# Designing an antibody Fv against an archaeal protein

The target is a nitrogenase/oxidoreductase component 1 domain-containing protein from a Methanosarcinales archaeon.

Target sequence: MIAGACPIGVENTDLFLDNVSELTGRPVPVELRQNRGRLIDAIIDVQFKVAQKKVAIFADPDVASGMARFVHELWMDPAIVATGTESKEFVKDVQAIASQTGHEIEIIPGCDLYELHEAIKRVGVDLLMGNTHGKVIADDEKIAFARLGFPVYDRVGYQRIPIIGYNGGINLVDRIANAILDHGDA

Starting Fv, numbered sequentially along each chain: VH: QVQLVQSGGEVKKPGASVKVSCKASGYTSTKYGISWVRQAPGQGLEWMGWILSPPQVGKYAQKVQGRVSMTIDTHTSTANMELRSLRSDDTAVYYCAKLELEKSKTEYRLGIDVWGQGTTVTVSS VL: DVVMTQSPLSLPVTLGQPASISCRSSQSLVDSDGDNFLSWFQQRPGQSPRRLIYKASNRASGVPDRFSGSGSGTDFTLKISRVEAEDVGVYYCMQNLDELFTFGGGTKVEIK

Folding the sequences together gives this model.
Amino acid sequence: MIAGACPIGVENTDLFLDNVSELTGRPVPVELRQNRGRLIDAIIDVQFKVAQKKVAIFADPDVASGMARFVHELWMDPAIVATGTESKEFVKDVQAIASQTGHEIEIIPGCDLYELHEAIKRVGVDLLMGNTHGKVIADDEKIAFARLGFPVYDRVGYQRIPIIGYNGGINLVDRIANAILDHGDA
Amino acid sequence: QVQLVQSGGEVKKPGASVKVSCKASGYTSTKYGISWVRQAPGQGLEWMGWILSPPQVGKYAQKVQGRVSMTIDTHTSTANMELRSLRSDDTAVYYCAKLELEKSKTEYRLGIDVWGQGTTVTVSS
Amino acid sequence: DVVMTQSPLSLPVTLGQPASISCRSSQSLVDSDGDNFLSWFQQRPGQSPRRLIYKASNRASGVPDRFSGSGSGTDFTLKISRVEAEDVGVYYCMQNLDELFTFGGGTKVEIK
């Protein structure tokens, strides 16, 4: 099964690098294999503190579907996967993830913030991953929040922090875990 | 509902390797975790390690560290355990067992749930 | 490693009577939330193990209510309120507080 186009997390990045290696005839560099190991170590460090927590994801289609697979790799539940774009490919990609993983996913293409908020109320989640506008929803529902995608009005540099590849995965693990742990401290 | 079916018994010579497979059926879980436990004749249960997917990561008992490899193929719902450089004291029944998450208030722990039927491995010169 | 010690090693029992098996750990099995991570397994002759109890006192699905677990910290007990012929076998405790699981040595239950 071909994962989404965005190489977020272990499996998606593995697939991307394998495709590049096949097309170029060159082996994956040792540095990238070392970065893969660092991502796996990061996942293990937090996995059982975040396991089975439910996540709502709101982002561009390829980021949202990539993130759905990555939160599954953290043993989390991608309960809502939404994008503001109408896209049949997005729906198909997330349906494949749900089938492969056994997660029950509410898939929402063409989603606005009102629809996202209503889905969160109906489903109940522990974490919202979204843009700055999603922060308001998270505050209202008293759930953890981790910033993703564009726009970023209240923090400089979030758009520049990589989320792609193994190093991007490490950044995401830290972001997700800190969001959940900081919220639990409250 | 969940069943774990293991590969058939094997007879091996010292120094060889053995690969035991464990296939899950009735299992639609989003996560695959398998623990391997062995039991020498007339002896108790000895934990060998576990393997999780995704991502694929294993932890091994110190006694077998360096000689054991564990993998999961999520496409076929099959776990494999390979034990290398076999010795006569590796003669045992090898069990796979499904890992499950046991909930605490703030986190989870891995526990053992359903067991396979066992695979007898005999190492004799 | 966490060392698990079971007693007795052999337990002859009379049908219909209660039986009690002890398990002691070298370290506390209590997590920061106050939960104990100890499991009990039954292995009937010629069969693979079967889970009876998890988290010290929770009965696994399909396990008869004559089986109960108790204890905290380092001392744990499995009780069978009324032993039946099918209860013959070896009983093992296992700690799963640590990611490196360890089993007790087993207690063989036999009918007198």
């Amino acid at each position: 099964m071909i994962a989404g186009a965005c190489p977020i997390g272990v499996e998606n990045t593995d697939l991307f690098l394998d495709n590049v290696s096949e097309l170029t005839g060159r082996p994956v560099p040792v540095e990238l294999r070392q970065n893969r190991g660092r991502l796996i170590d990061a996942i293990i460090d937090v996995q059982f503190k975040v396991a089975q927590k439910k996540v709502a994801i709101f982002a561009d289609p390829d980021v949202a579907s990539g993130m759905a697979r990555f939160v599954h790799e953290l043993w989390m539940d991608p309960a809502i996967v939404a994008t503001g774009t109408e896209s049949k490919e997005f729906v198909k990609d997330v349906q494949a993830i749900a089938s492969q993983t056994g997660h029950e996913i509410e898939i929402i293409p063409g989603c606005d913030l009102y629809e996202l908020h209503e889905a969160i109320k109906r489903v109940g989640v522990d974490l919202l991953m979204g843009n700055t506008h999603g922060k308001v929803i998270a505050d209202d529902e008293k759930i953890a929040f981790a910033r993703l995608g564009f726009p970023v009005y209240d923090r400089v540099g979030y758009q520049r922090i990589p989320i792609i590849g193994y190093n991007g995965g490490i950044n995401l693990v830290d972001r997700i875990a800190n969001a959940i742990l900081d919220h639990g401290d409250a | 509902q969940v069943q774990l079916v293991q590969s058939g018994g094997e007879v091996k010579k010292p120094g060889a390797s053995v690969k035991v497979s464990c296939k899950a059926s009735g299992y639609t879980s989003t996560k695959y975790g398998i623990s391997w436990v062995r039991q020498a004749p007339g002896q108790g249960l000895e934990w060998m390690g576990w393997i999780l997917s995704p991502p694929q990561v294993g932890k091994y008992a110190q006694k077998v560290q360096g000689r054991v490899s564990m993998t999961i193929d999520t496409h076929t719902s099959t776990a494999n355990m390979e034990l290398r450089s076999l010795r006569s004291d590796d003669t045992a029944v090898y069990y796979c067992a499904k890992l499950e998450l046991e909930k605490s208030k703030t986190e989870y722990r891995l526990g053992i749930d359903v067991w396979g039927q066992g695979t007898t491995v005999t190492v004799s010169s | 490693d966490v060392v698990m010690t079971q007693s007795p090693l052999s337990l002859p029992v009379t049908l219909g009577q209660p039986a009690s098996i002890s398990c002691r750990s070298s370290q506390s099995l209590v997590d920061s939330d106050g939960d104990n991570f100890l499991s009990w397994f039954q292995q009937r002759p010629g069969q693979s193990p079967r889970r009876l109890i998890y988290k010290a006192s929770n009965r696994a699905s399909g396990v008869p209510d004559r089986f109960s677990g108790s204890g905290s910290g380092t001392d744990f007990t499995l009780k069978i309120s009324r032993v039946e012929a099918e209860d013959v076998g070896v009983y093992y405790c296992m700690q799963n507080l640590d990611e490196l699981f360890t089993f007790g040595g087993g207690t063989k239950v036999e009918i007198k």

Every structure and binding outcome here is a computer prediction, not a measurement.

## Heavy-chain E107S + light-chain E99L

Problem: What happens when glutamates in CDR-H3 and CDR-L3 become serine and leucine, respectively?

Solution: The variant is predicted to boost binding and becomes the current lead. Heavy-chain Ser107 rests against target Lys49, which the glutamate only grazed, and light-chain Leu99 reaches target Phe48, where the glutamate had no lasting contact. Leucine plausibly suits that aromatic ring better, but either mutation could be responsible.

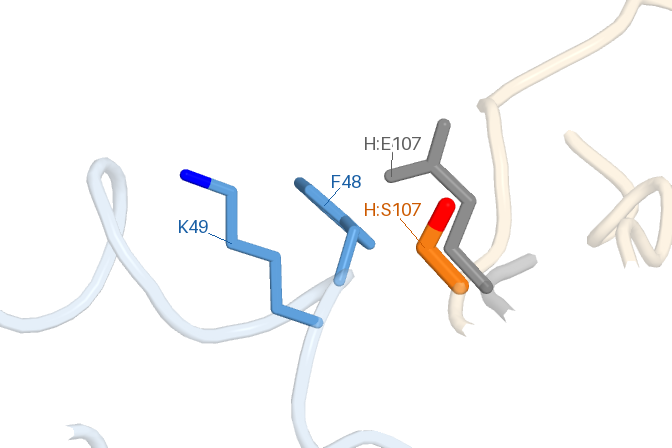
Heavy-chain E107S near target Phe48 and Lys49, with the old side chain gray, the new one orange and the target blue. In every panel, a dashed line is a polar contact in that particular model; the description keeps to bonds found in a majority of the models.

## Heavy-chain K31V

Problem: How does valine compare with lysine in CDR-H1?

Solution: It is computed to be favorable and is carried forward. Both residues touch target Trp75, though a compact hydrophobic group may suit the indole better. Nearby, heavy-chain Pro54 gains contact with that tryptophan, and heavy-chain Thr30 trades a hydrogen bond to target Thr101 for contact with His103.

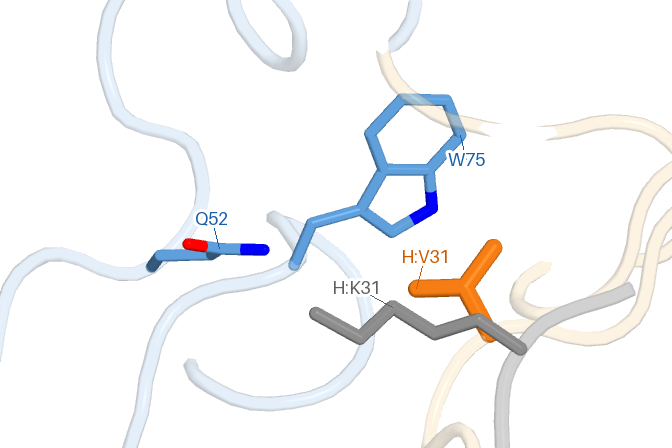
Heavy-chain K31V beside target Gln52 and Trp75.

## Heavy-chain P55T + Y108V

Problem: What follows from putting threonine in CDR-H2 and valine in CDR-H3?

Solution: The pair is expected to enhance affinity and becomes the current lead. Thr55 keeps only target Ile40 from proline's wider footprint. Val108 gives up tyrosine's hydrogen bond to target Gln52, but lies against Phe48 and Ala51 and preserves the backbone hydrogen bond with Phe48.

The pose shifts: heavy-chain Tyr32 now hydrogen-bonds to target Gln52, and the backbone of heavy-chain Ser53 to target Trp75. This rearrangement may underlie the gain, which cannot be assigned to either mutation alone.

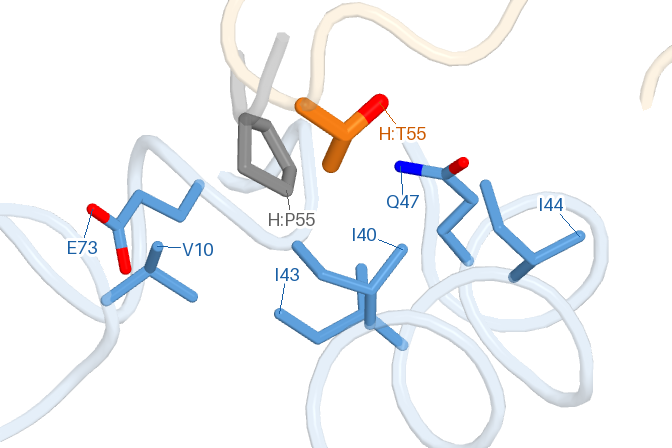
Heavy-chain P55T among target Val10, Ile40, Ile43 and Glu73.

## Heavy-chain P54N + V108S

Problem: What if a CDR-H2 proline and the new CDR-H3 valine both turn polar?

Solution: Predicted binding is essentially unchanged, so the current lead stays. Asn54 adds hydrogen bonds to target Gln47 and the Glu73 backbone, while Ser108 keeps the backbone bond but loses valine's nonpolar contacts. The bonds from heavy-chain Tyr32 and Ser53 also disappear, so gains and losses may cancel.

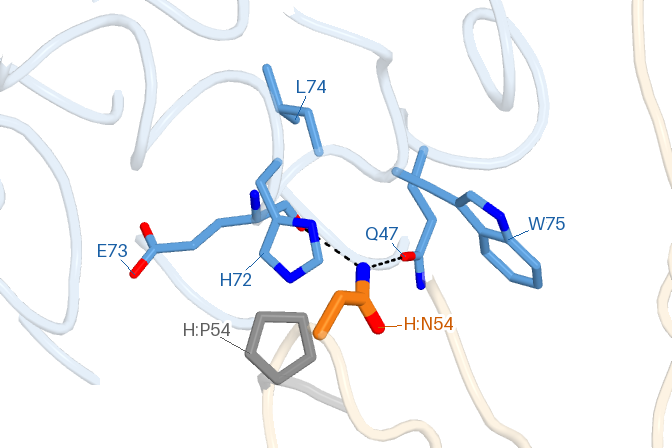
Heavy-chain P54N with target Gln47, Glu73 and Trp75.

## Heavy-chain P54A

Problem: How does alanine fare at the same CDR-H2 position?

Solution: It comes out far behind in the prediction. Alanine still touches target Glu73, but heavy-chain Tyr32 and Ser53 lose their hydrogen bonds, and heavy-chain Lys103 leaves target Gln52. Proline's rigid ring may hold the loop in a shape that supports those contacts.

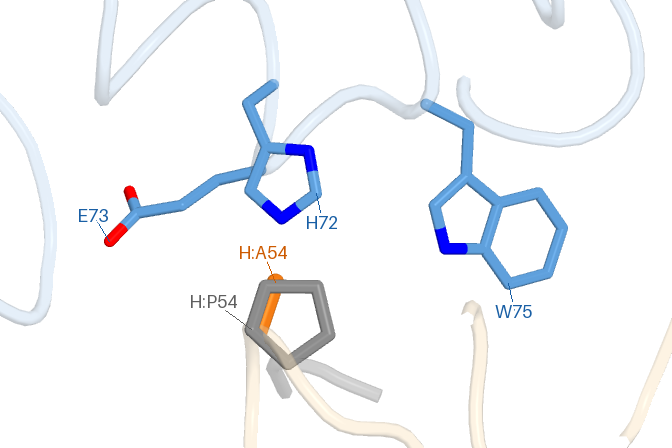
Heavy-chain P54A with target His72, Glu73 and Trp75.

## Heavy-chain P54T

Problem: And threonine, which is branched and carries a hydroxyl?

Solution: It is expected to reduce affinity, though less than alanine. Like asparagine, it hydrogen-bonds to target Gln47 and the Glu73 backbone, while heavy-chain Ser53 again loses its bond to target Trp75. The new bonds may partly repay the loss of proline.

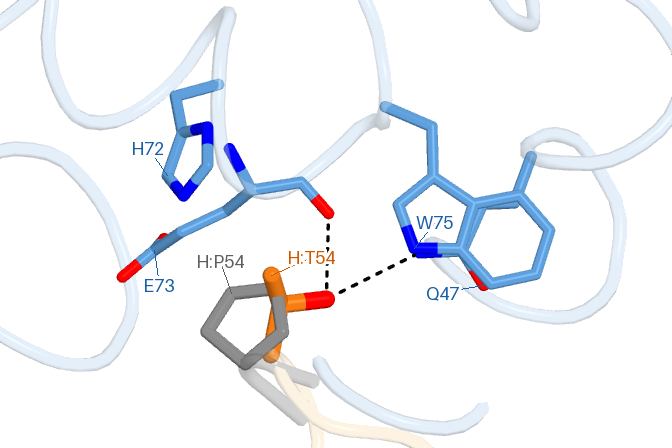
Heavy-chain P54T near target Gln47, His72, Glu73 and Trp75.

## Heavy-chain Y32L + L52W

Problem: Suppose CDR-H1 trades tyrosine for leucine while CDR-H2 trades leucine for tryptophan. What then?

Solution: The variant is computed to be strongly unfavorable. In the current lead, both positions touch target Trp75, and Tyr32 bonds to target Gln52. Crowding by the larger tryptophan is conceivable, but the variant has no reliable pose from which to read a cause.

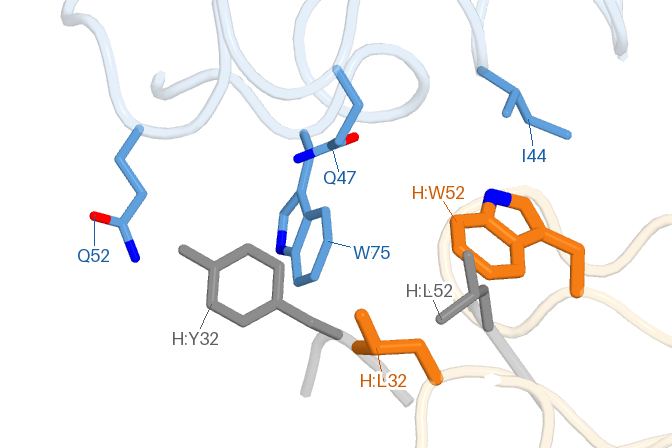
Heavy-chain Y32L + L52W with target Ile44, Gln47, Gln52 and Trp75.

## Heavy-chain T55V + light-chain L99I

Problem: What do two size-preserving swaps, in CDR-H2 and CDR-L3, do?

Solution: They come out about level in the prediction and are not adopted. Heavy-chain Val55 meets target Val10, Ile43 and Glu73 instead of Ile40. Light-chain Ile99 loses what was by now only a faint contact with target Phe48. Both positions seem to allow some variation.

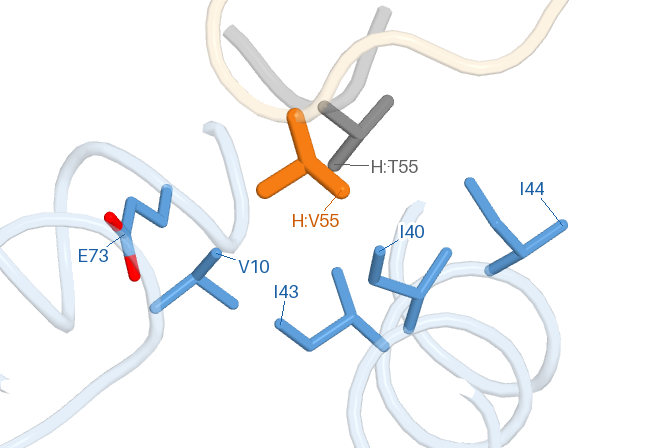
Heavy-chain T55V among target Val10, Ile40, Ile43 and Glu73.

## Heavy-chain Y27I + V108I

Problem: How does isoleucine serve in both CDR-H1 and CDR-H3?

Solution: The pair is predicted to diminish binding sharply. Ile27 loses tyrosine's glancing contact with target Gly102. Ile108 still meets target Phe48 and Ala51, but without the backbone hydrogen bond to Phe48. Losing that bond may be costly, although the two mutations are not separated.

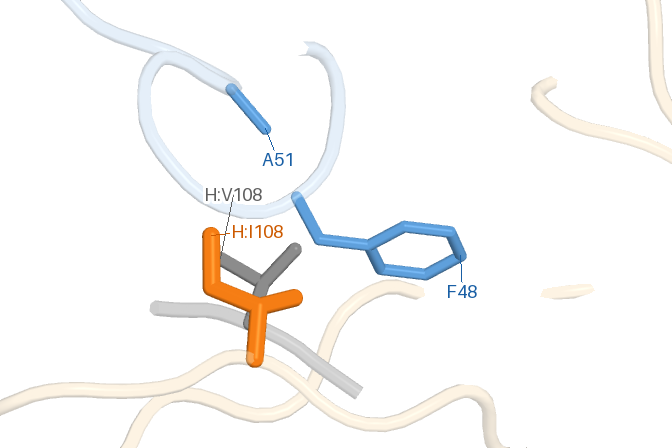
Heavy-chain V108I beside target Phe48 and Ala51.

## Heavy-chain P54K + T106D

Problem: What comes of a positive charge in CDR-H2 and a negative one in CDR-H3?

Solution: Affinity is expected to fall steeply. The original proline touches target Glu73 and the threonine skims target Lys49, so the new charges look complementary. Yet no dependable pose emerges, and contacts cannot explain the result.

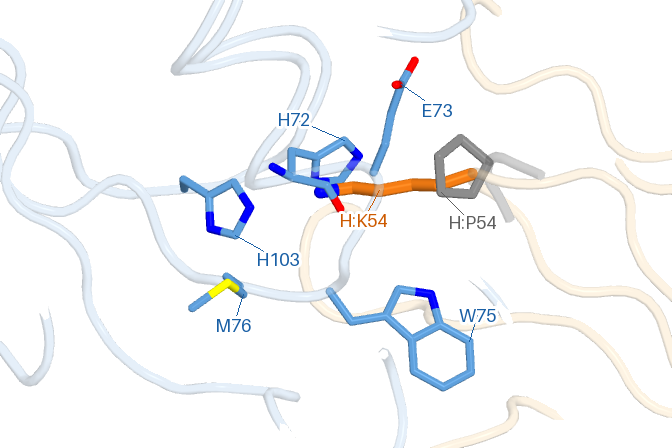
Heavy-chain P54K, laid onto the current lead's pose, near target His72, Glu73 and Trp75.

## Heavy-chain S107W + V108Y

Problem: What about two adjacent aromatics in CDR-H3?

Solution: The variant is computed to be unfavorable. Trp107 lies more firmly against target Lys49, and Tyr108 regains its hydrogen bond to target Gln52, while heavy-chain Lys103 loses contact with that glutamine. Tyrosine may compete for the spot, but the contacts give no clear explanation.

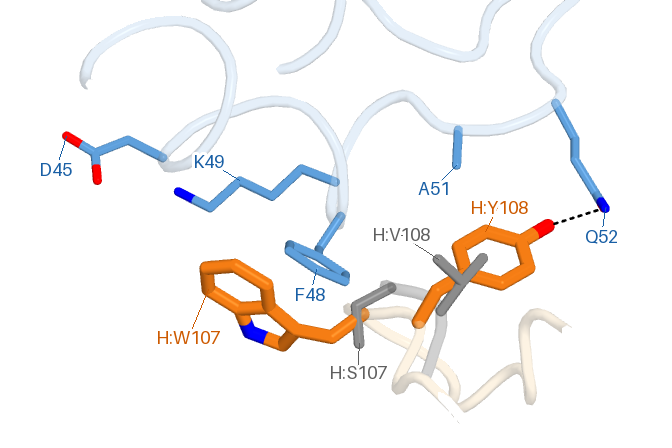
Heavy-chain S107W + V108Y with target Phe48, Lys49, Ala51 and Gln52.

## Heavy-chain P54M + S107D

Problem: How do methionine in CDR-H2 and aspartate in CDR-H3 compare with the current lead?

Solution: They come out far behind in the prediction. Met54 adds contact with target Val10, and Asp107 forms a salt bridge with target Lys49. However, heavy-chain Tyr32 and Ser53 lose their hydrogen bonds, and heavy-chain framework residue His75 loses one to target Glu11. The resemblance to P54A suggests that removing proline contributes.

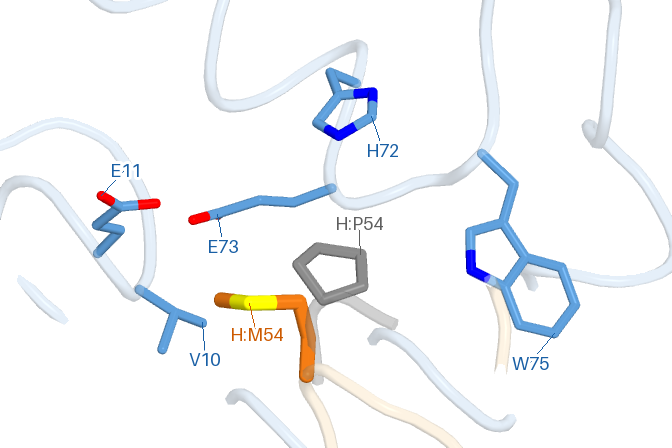
Heavy-chain P54M near target Val10, Glu11, Glu73 and Trp75.

## Heavy-chain S107T + L110Q

Problem: Within CDR-H3, what if serine gains a methyl group and leucine becomes glutamine?

Solution: The pair is expected to reduce affinity greatly. Thr107, like serine, only brushes the target. Gln110 keeps leucine's contact with target Phe48 but loses Trp75. A polar amide probably fits poorly between two aromatic rings, though it is not tested alone.

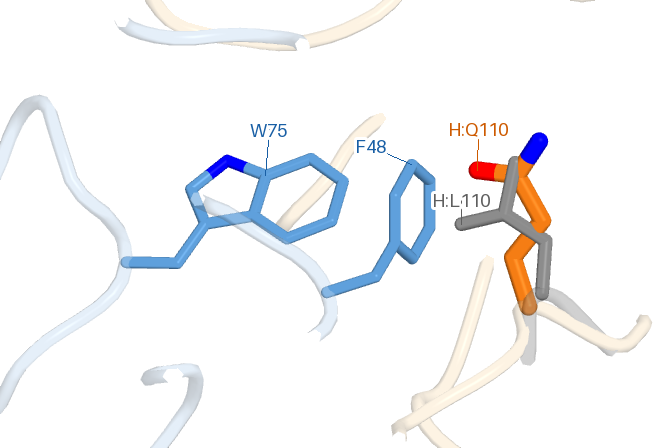
Heavy-chain L110Q with target Phe48 and Trp75.

## Heavy-chain Y32R

Problem: What does arginine do in place of this CDR-H1 tyrosine?

Solution: It is predicted to diminish binding markedly. Arg32 still touches target Trp75, but target Gln52 loses both the tyrosine's hydrogen bond and its contact with heavy-chain Lys103. Arginine can donate hydrogen bonds, so geometry may be the obstacle.

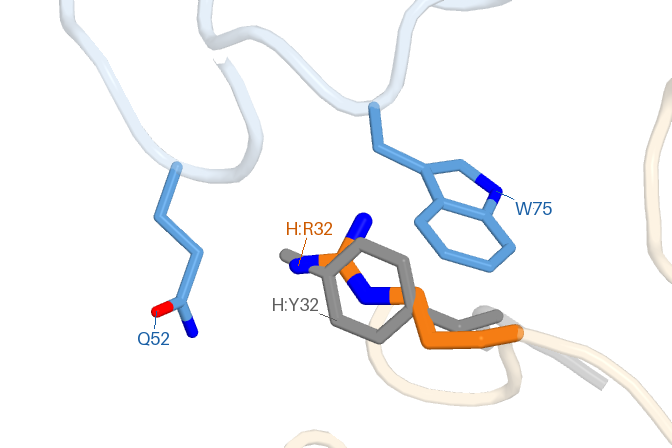
Heavy-chain Y32R beside target Gln52 and Trp75.

## Heavy-chain Y32L

Problem: How does leucine fare there on its own?

Solution: It is computed to be strongly unfavorable. Contact with target Trp75 survives, but the same links to Gln52 vanish, as does the bond from heavy-chain His75 to target Glu11. Hydrophobic contact alone apparently cannot replace a ring bearing a well-placed hydroxyl.

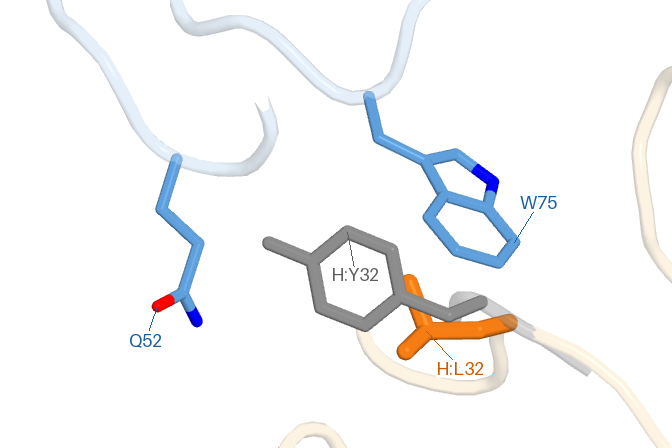
Heavy-chain Y32L beside target Gln52 and Trp75.

## What the predictions favor

The best design carries heavy-chain K31V + P55T + E107S + Y108V and light-chain E99L. It comes out far ahead of the start in the prediction, with a confidently modelled interface.

Final sequence: VH: QVQLVQSGGEVKKPGASVKVSCKASGYTSTVYGISWVRQAPGQGLEWMGWILSPTQVGKYAQKVQGRVSMTIDTHTSTANMELRSLRSDDTAVYYCAKLELEKSKTSVRLGIDVWGQGTTVTVSS VL: DVVMTQSPLSLPVTLGQPASISCRSSQSLVDSDGDNFLSWFQQRPGQSPRRLIYKASNRASGVPDRFSGSGSGTDFTLKISRVEAEDVGVYYCMQNLDLLFTFGGGTKVEIK

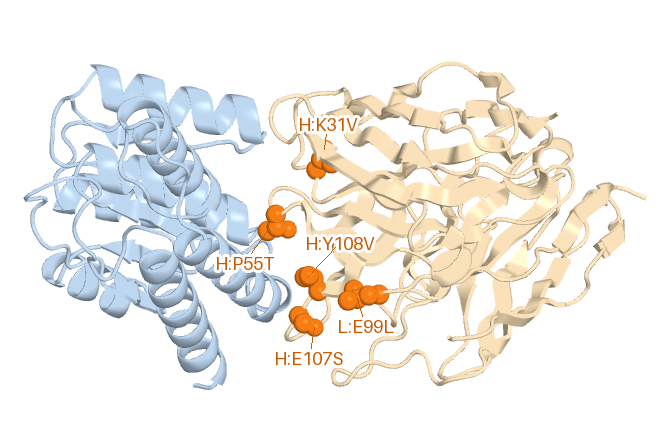
The final complex, with the target pale blue, the binder pale orange and the mutated side chains as orange spheres.

The predictions favor nonpolar cover for the target's Phe48 and Trp75. Heavy-chain Leu52 and Leu101 meet the tryptophan, Leu110 spans both rings, and compact Val108 holds the phenylalanine through side chain and backbone. Heavy-chain Thr55 and Val57 cover target Ile40 and Ile44.

They also favor tyrosine at heavy-chain position 32, linking target Gln52 and Trp75, and proline at heavy-chain position 54, which appears to support the neighboring Ser53 backbone bond. Among heavy-chain changes, they argue against replacing either residue and, more tentatively, against enlarging Val108 or making Leu110 polar. An added hydrogen bond or salt bridge is no assurance of better predicted binding when existing contacts are lost along the way.